# Side-chain substitutions in a nanobody against a Bacillota abasic site processing protein

An aspartate stands out at this site on the abasic site processing protein from Bacillota: it is charged, yet the starting nanobody surrounds it mostly with nonpolar side chains.

Target sequence: MCSRYYIDLDMMEEISRVVQNIDGRIRLTQGDIRPTDVAPVIGQSEHRLELGMCRWGYPLSKGKNPVINARVETVMDKPSFQNGILYHRLLIPAGGFYEWNSLKEKSTFTRPDSSVLYMAGFCDWFENERRFVILTTTANNSMKKIHDRMPLILEREQITDWFDNNKMPVLLRQTPTLLNRQTEYEQQSLFS

Starting nanobody (VHH): QVQLVESGGALVQPGGSLRLSCAASGFTYRILTMSWYRQAPGKEREWVAAIIIIYDSASYEDSVKGRFTISRDDARNTVYLQMNSLKPEDTAVYYCARLALYGGKFYYYWGQGTQVTVSS

A model of the two together, with the target as the first chain:
């Protein structure tokens, strides 16, 4: 499951071309984002895309780890997630994300052209702050050797559709594009 | 106009079985989910099971997995909940529901409910 991703400064040039508003209170932290961190997210308000901040993880059980992912296959029928997926969708921009195989060997996943990854997600209010989760789907061929789930990743051209109620359900079914994988732990086959 | 009507609720002994039905009429909207909820006296309504249309898959609340089965008959526009191995804690009013999408808006429709009582 996706439990760590990172932000780099190169992302901001692309994001500034996508959003119409950036919350002036944003304090970006370059580097890794972990559960319970506050992170930049893209939302829609009054038909305008805005970059804002949101904490990662739904605190669904007192004293337990927050829920950080939701599976696309069940998200629309889970009571804890329905309000978020229907009315408070987000995109979570990343430079890349990490995943560990069963031997706890880390891989880094990025777009082949190093452009921003837009992970689909949603938020809701818990007490007096917003919290978000990242949607996961079945891993594609670039990732299935490492883990059976991956983030639901949207293309830049699909951003408007993600915030369109009529088109959002179709996007939940899509298979993300293939990712670049880099690791320090695997040796390449001599005959690959 | 649009209507969901549940039936099949009854009094049964523990370990017994019931099949609930939910007949739908007047729906011309895009349906996203078809689900069952239940509400025991003095408690909040809780989700029981759902069919997610775009995945053609069923999902269940943990306490009913292996005992309850949701299914549908599109020709009769009816959703079923087969309930086996019933327990006193399954006693509740059972409601069917549908999540629909029309004109770019989400609508959630409820039936009137049917009473299930599990008692010896």
């Amino acid at each position: 499951m996706c439990s760590r991703y990172y932000i780099d400064l190169d992302m901001m040039e692309e994001i500034s071309r996508v959003v119409q508003n950036i919350d002036g209170r944003i304090r970006l932290t370059q580097g890794d984002i972990r559960p319970t961190d506050v992170a930049p997210v893209i939302g829609q308000s009054e038909h305008r895309l805005e970059l804002g901040m949101c904490r990662w993880g739904y605190p669904l059980s007192k004293g337990k780890n927050p829920v950080i992912n939701a599976r696309v296959e069940t998200v629309m029928d889970k009571p804890s997630f329905q309000n978020g997926i229907l009315y408070h969708r987000l995109l979570i921009p990343a430079g890349g994300f990490y995943e560990w195989n069963s031997l706890k060997e880390k891989s880094t996943f990025t777009r082949p052209d190093s452009s921003v990854l837009y992970m689909a997600g949603f938020c809701d209010w818990f007490e007096n702050e917003r919290r978000f989760v990242i949607l996961t789907t079945t891993a594609n061929n670039s990732m299935k050797k490492i883990h059976d789930r991956m983030p639901l990743i949207l293309e830049r051209e699909q951003i408007t559709d993600w915030f369109d109620n009529n088109k959002m359900p179709v996007l939940l079914r899509q298979t993300p594009t293939l990712l670049n994988r880099q690791t320090e732990y695997e040796q390449q086959s001599l005959f690959s | 106009q649009v209507q969901l009507v549940e039936s099949g609720g009854a009094l049964v002994q523990p370990g017994g079985s019931l099949r609930l039905s939910c007949a739908a009429s007047g729906f011309t909207y895009r349906i996203l989910t078809m689900s069952w909820y239940r509400q025991a006296p003095g408690k909040e309504r809780e989700w029981v099971a759902a069919i997610i249309i775009i995945y053609d898959s069923a999902s269940y609340e943990d306490s009913v997995k292996g005992r309850f089965t949701i299914s549908r008959d599109d020709a009769r526009n009816t959703v079923y909940l087969q309930m086996n191995s019933l327990k006193p804690e399954d006693t509740a009013v059972y409601y069917c529901a549908r999540l629909a999408l029309y004109g770019g808006k989400f609508y959630y429709y409820w039936g009137q409910g049917t009473q299930v009582t599990v008692s010896s």

That aspartate is target D77, which lies against binder W47, A50 and I52 and hydrogen-bonds with binder S59. Numbering is sequential along each chain and follows no antibody scheme. All structures and binding changes here are computed by a structure prediction model, and none is measured. Each mutant is built on the best nanobody so far, called the working design.

## R30H

Against the working design, R30H roughly ties on predicted affinity. R30, in CDR1, hydrogen-bonds to the backbone of target N166, whereas the shorter histidine finds no lasting partner. That bond apparently adds little, and the working design keeps R30.

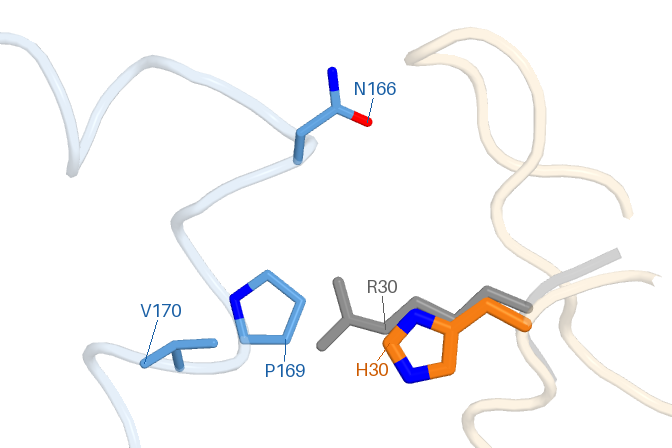
R30H, with the old side chain in gray, the new one in orange and target N166, P169 and V170 in blue. Each close-up shows one of several predicted models, with close polar atoms joined by dashes; only those that persist from model to model count as bonds in the text.

## L101Q

The L101Q mutant is predicted to bind the target worse. In CDR3, L101 rests against target N165, and glutamine trades that packing for a hydrogen bond to the same residue's backbone. The bond may not repay the cost of stripping water from an amide, and leucine stays.

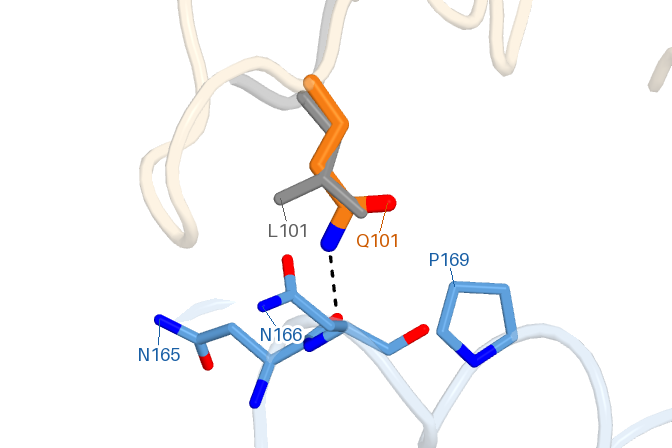
L101Q beside target N165, N166 and P169.

## Y55R

With Y55R, predicted binding drops sharply. Y55, in CDR2, lies against target V72, E73 and R173 and hydrogen-bonds to the backbone of target L172. The mutant cannot be placed reliably, so it offers no contacts to interpret. Losing the ring and putting a positive charge near R173 are both plausible causes.

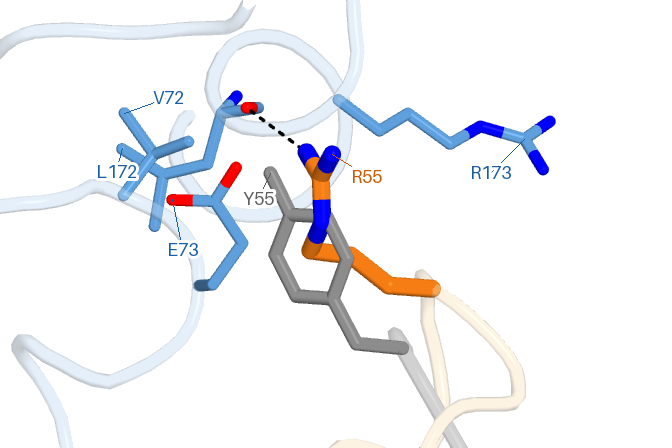
Y55R with target V72, E73, L172 and R173.

## R30D

R30D brings essentially no change from the working design in modelled binding. Aspartate gives up the bond to the target N166 backbone and makes no stable contact of its own. Tolerance of a charge reversal suggests that this position is peripheral.

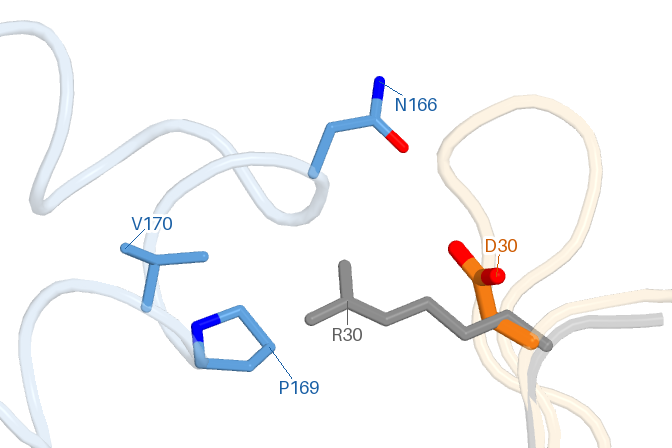
R30D near target N166, P169 and V170.

## F106L

Against the working design, F106L loses heavily on predicted affinity. The ring of F106, in CDR3, nestles among target L86, Y87, N165 and M168, a largely hydrophobic patch. With leucine, the model finds no convincing arrangement of the complex. A smaller, branched side chain probably cannot span the patch as a flat ring does.

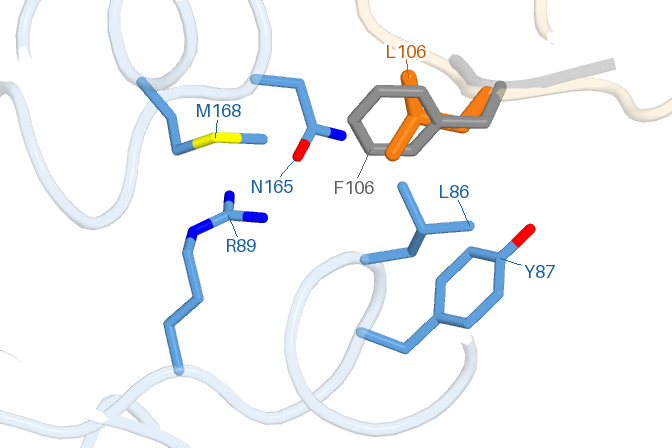
F106L among target L86, Y87, R89, N165 and M168.

## Y55I

The Y55I mutant is expected to bind more weakly. Isoleucine still touches target V72, E73 and R173, but the backbone bond to target L172 goes, as does the contact between binder I54 and L172.

Elsewhere, binder Y37 gains a hydrogen bond to target Q82, and binder W47 and I52 reach target K78 and E73, respectively. These additions do not compensate, which suggests that the tyrosine's ring or its reach to L172 matters more.

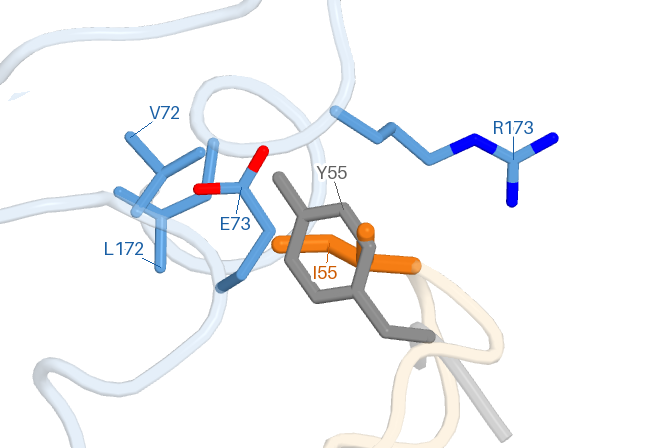
Y55I alongside target V72, E73, L172 and R173.

## L99I

With L99I, computed binding goes down. Both isomers sit against target L86 from CDR3, so the contacts do not explain the loss. Branching closer to the backbone may fit the loop less comfortably.

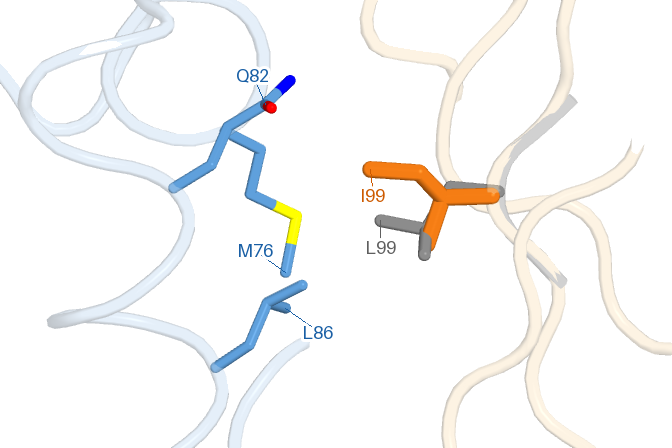
L99I with target M76, Q82 and L86.

## I54V

I54V amounts to no real change in predicted binding. In CDR2, I54 touches target P169, L172 and R173, and its backbone hydrogen-bonds to R173. Valine keeps the P169 and R173 packing but loses the rest. Binder Y55 now leans on L172, perhaps offsetting the loss, and the working design retains isoleucine.

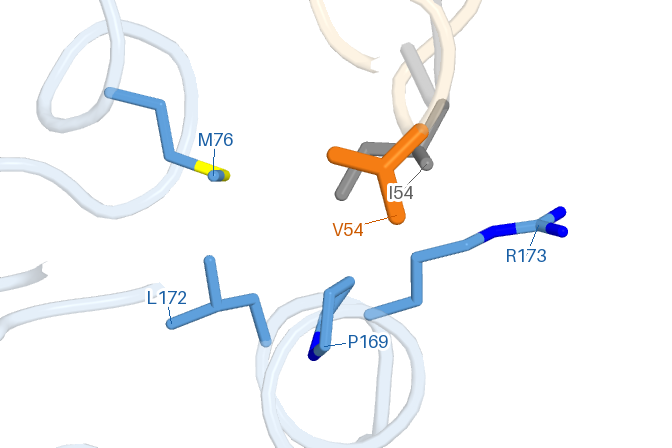
I54V beside target M76, P169, L172 and R173.

## L101F

Against the working design, L101F loses by a wide margin on modelled affinity. Leucine fits against target N165, while the phenylalanine mutant yields no trustworthy complex. Taken with L101Q, this suggests a spot that needs a nonpolar side chain but has little room for a rigid ring.

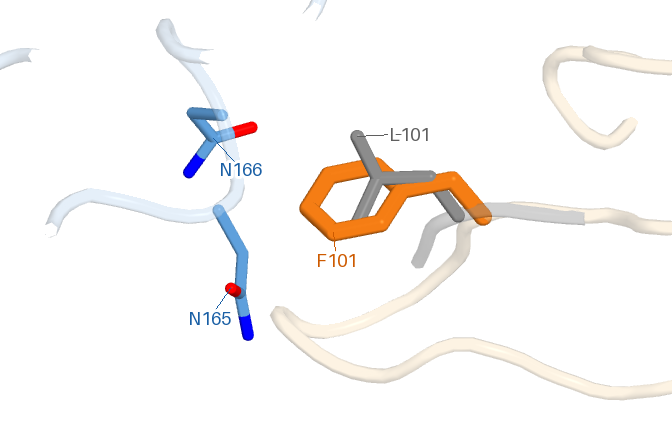
L101F next to target N165 and N166.

## R30I

The R30I mutant is predicted to bind about equally well. Isoleucine also drops the bond to the target N166 backbone without settling against anything else. Polar, acidic and hydrophobic replacements thus behave alike, and the working design is still the starting sequence.

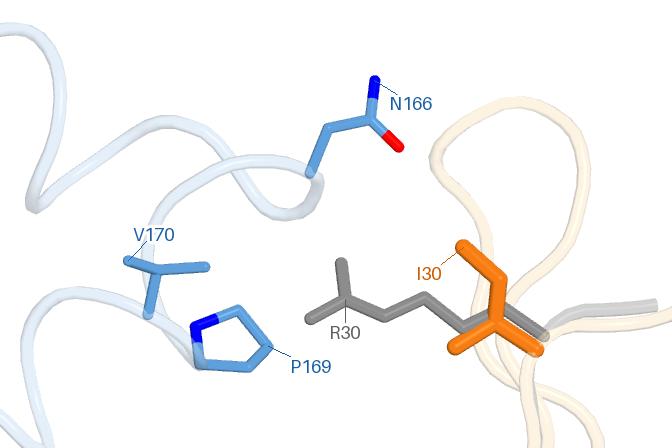
R30I with target N166, P169 and V170.

## Y55F

With Y55F, predicted binding goes up. Removing the hydroxyl replaces the hydrogen bond to target L172 with packing on that residue, while the ring stays against target V72, E73 and R173. Given the arginine and isoleucine results, the ring seems to be the useful part, and the hydroxyl may cost more to bury than it returns. Y55F joins the working design.

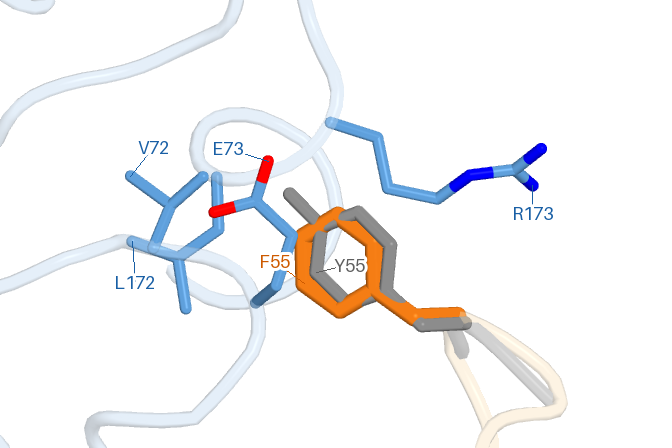
Y55F among target V72, E73, L172 and R173.

## T33V

T33V is a step back from the working design in computed binding. This CDR1 substitution swaps a hydroxyl for a methyl and preserves contact with target M76, but binder W47 no longer rests on target D77. That loss may contribute, or a polar group may simply be preferable near the aspartate. Threonine stays.

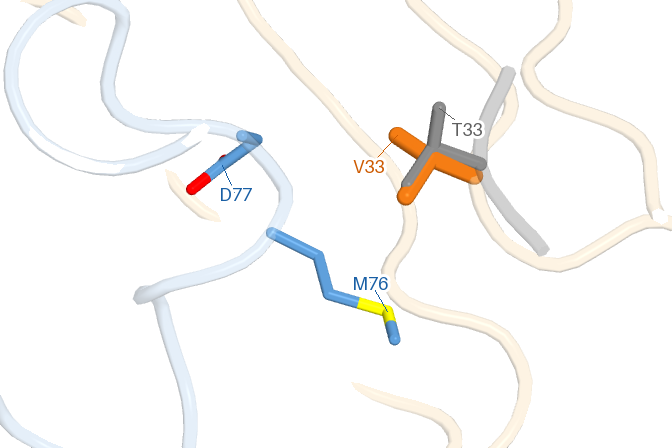
T33V beside target M76 and D77.

## Y108K

Against the working design, Y108K wins on predicted affinity. Y108, in CDR3, only grazes target Q82, whereas the flexible lysine hydrogen-bonds to it. Binder T33 also gains packing and a hydrogen bond with target D77, so the benefit may be partly indirect.

Binder W47 loses its packing on D77 here too, making that loss alone a weak explanation for T33V. Y108K is carried forward with Y55F.

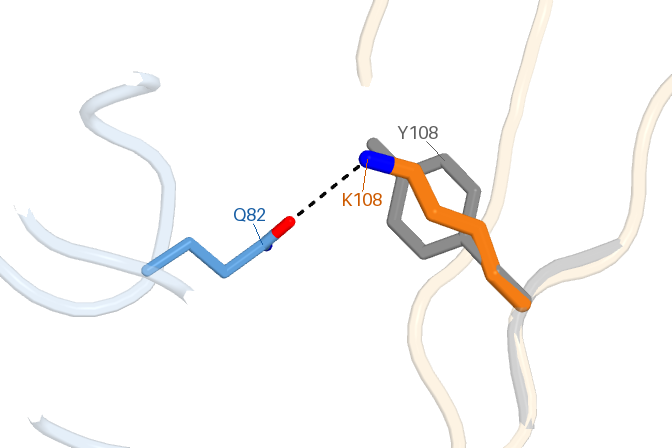
Y108K next to target Q82.

## F55G

The F55G mutant is expected to bind worse. The ring's contacts with target V72, E73, L172 and R173 shrink to a glancing touch on R173. Binder I54 also loses target L172, although binder I52 picks up target M76. Glycine probably leaves the patch uncovered and may loosen CDR2, and F55 is kept.

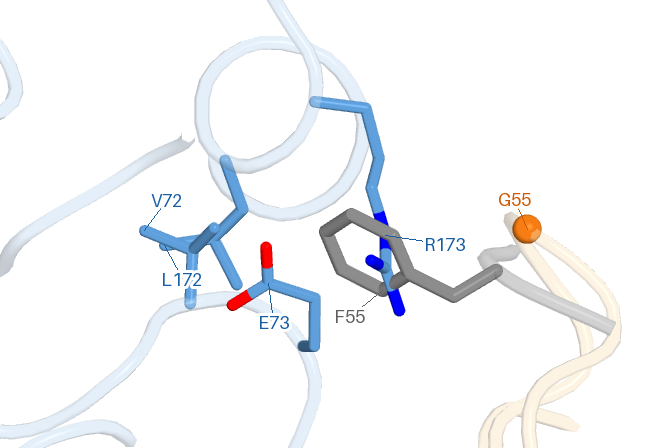
F55G with target V72, E73, L172 and R173.

## I54V alongside F55 and K108

With I54V in this background, predicted binding stays about where it is. Valine retains the packing and backbone hydrogen bond with target R173 but lets go of target P169 and L172. Isoleucine's extra reach again looks dispensable, though the working design keeps it.

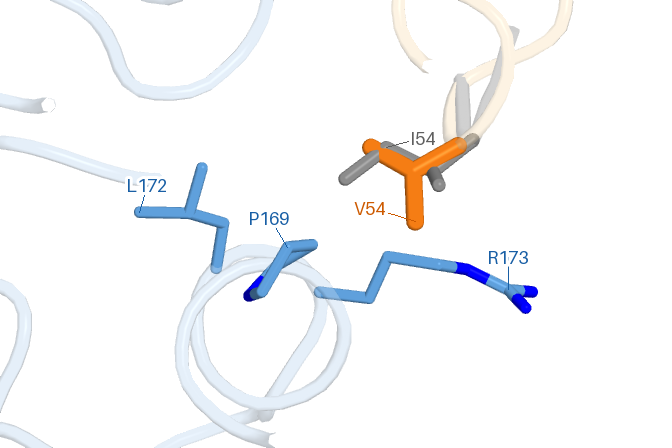
I54V near target P169, L172 and R173.

## I52S

I52S improves on the working design in modelled binding. In CDR2, I52 presses against target D77, while serine only brushes target E73 and D77. Binder T33 and W47 lose hydrogen bonds to D77, and T33 loses its packing there as well.

In exchange, binder framework residues Y37 and W47 gain contact with target P79 and K78, respectively, and binder I54 reaches target M76. Removing hydrophobic bulk beside a carboxylate may let the nanobody settle better along this helix. I52S is kept.

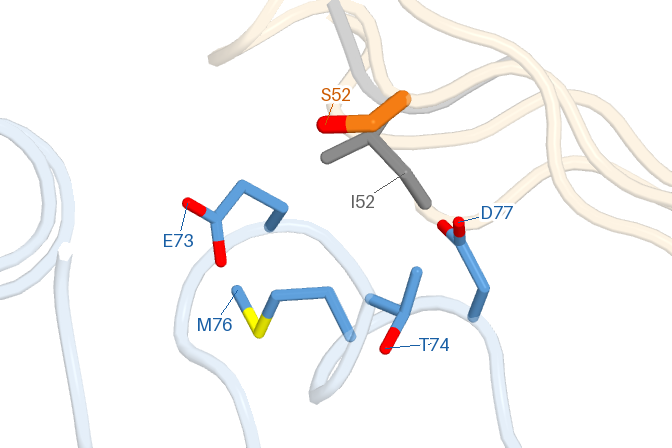
I52S beside target E73, T74, M76 and D77.

## The final design and what the target wants

The best design combines I52S, Y55F and Y108K. It is predicted to bind far better than the starting nanobody, and its interface is modelled with confidence.

Final sequence: QVQLVESGGALVQPGGSLRLSCAASGFTYRILTMSWYRQAPGKEREWVAAISIIFDSASYEDSVKGRFTISRDDARNTVYLQMNSLKPEDTAVYYCARLALYGGKFYKYWGQGTQVTVSS

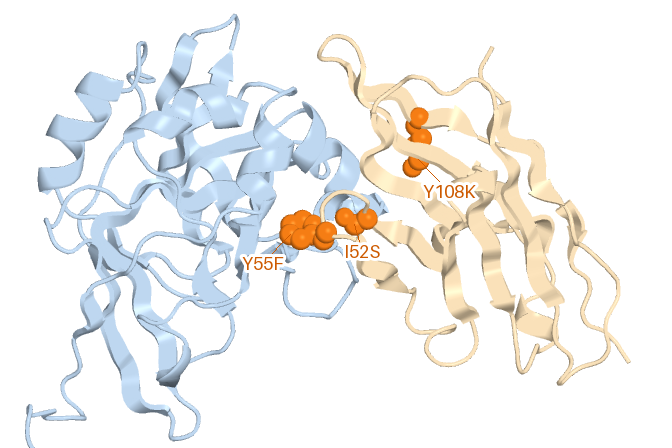
The final complex, with the target in pale blue, the binder in pale orange and the side chains from I52S, Y55F and Y108K as orange spheres.

The predictions favor aromatic anchors: binder F55 against target V72, E73, L172 and R173, and binder F106 against target L86, Y87, N165 and M168. In CDR3, they also favor leucines at 99 and 101, facing target L86 and N165, and a lysine at 108 that can hydrogen-bond to target Q82.

Near target M76 and D77, small polar side chains fare best among those tried at binder positions 33 and 52. Binder S59 keeps its hydrogen bond to D77, though its importance is untested. Binder position 30 accepts varied chemistry, and 54 takes isoleucine or valine.

The substitutions to avoid, by these predictions, are those that remove either anchor ring, put glutamine or phenylalanine at 101, or make the seemingly conservative swaps L99I and T33V.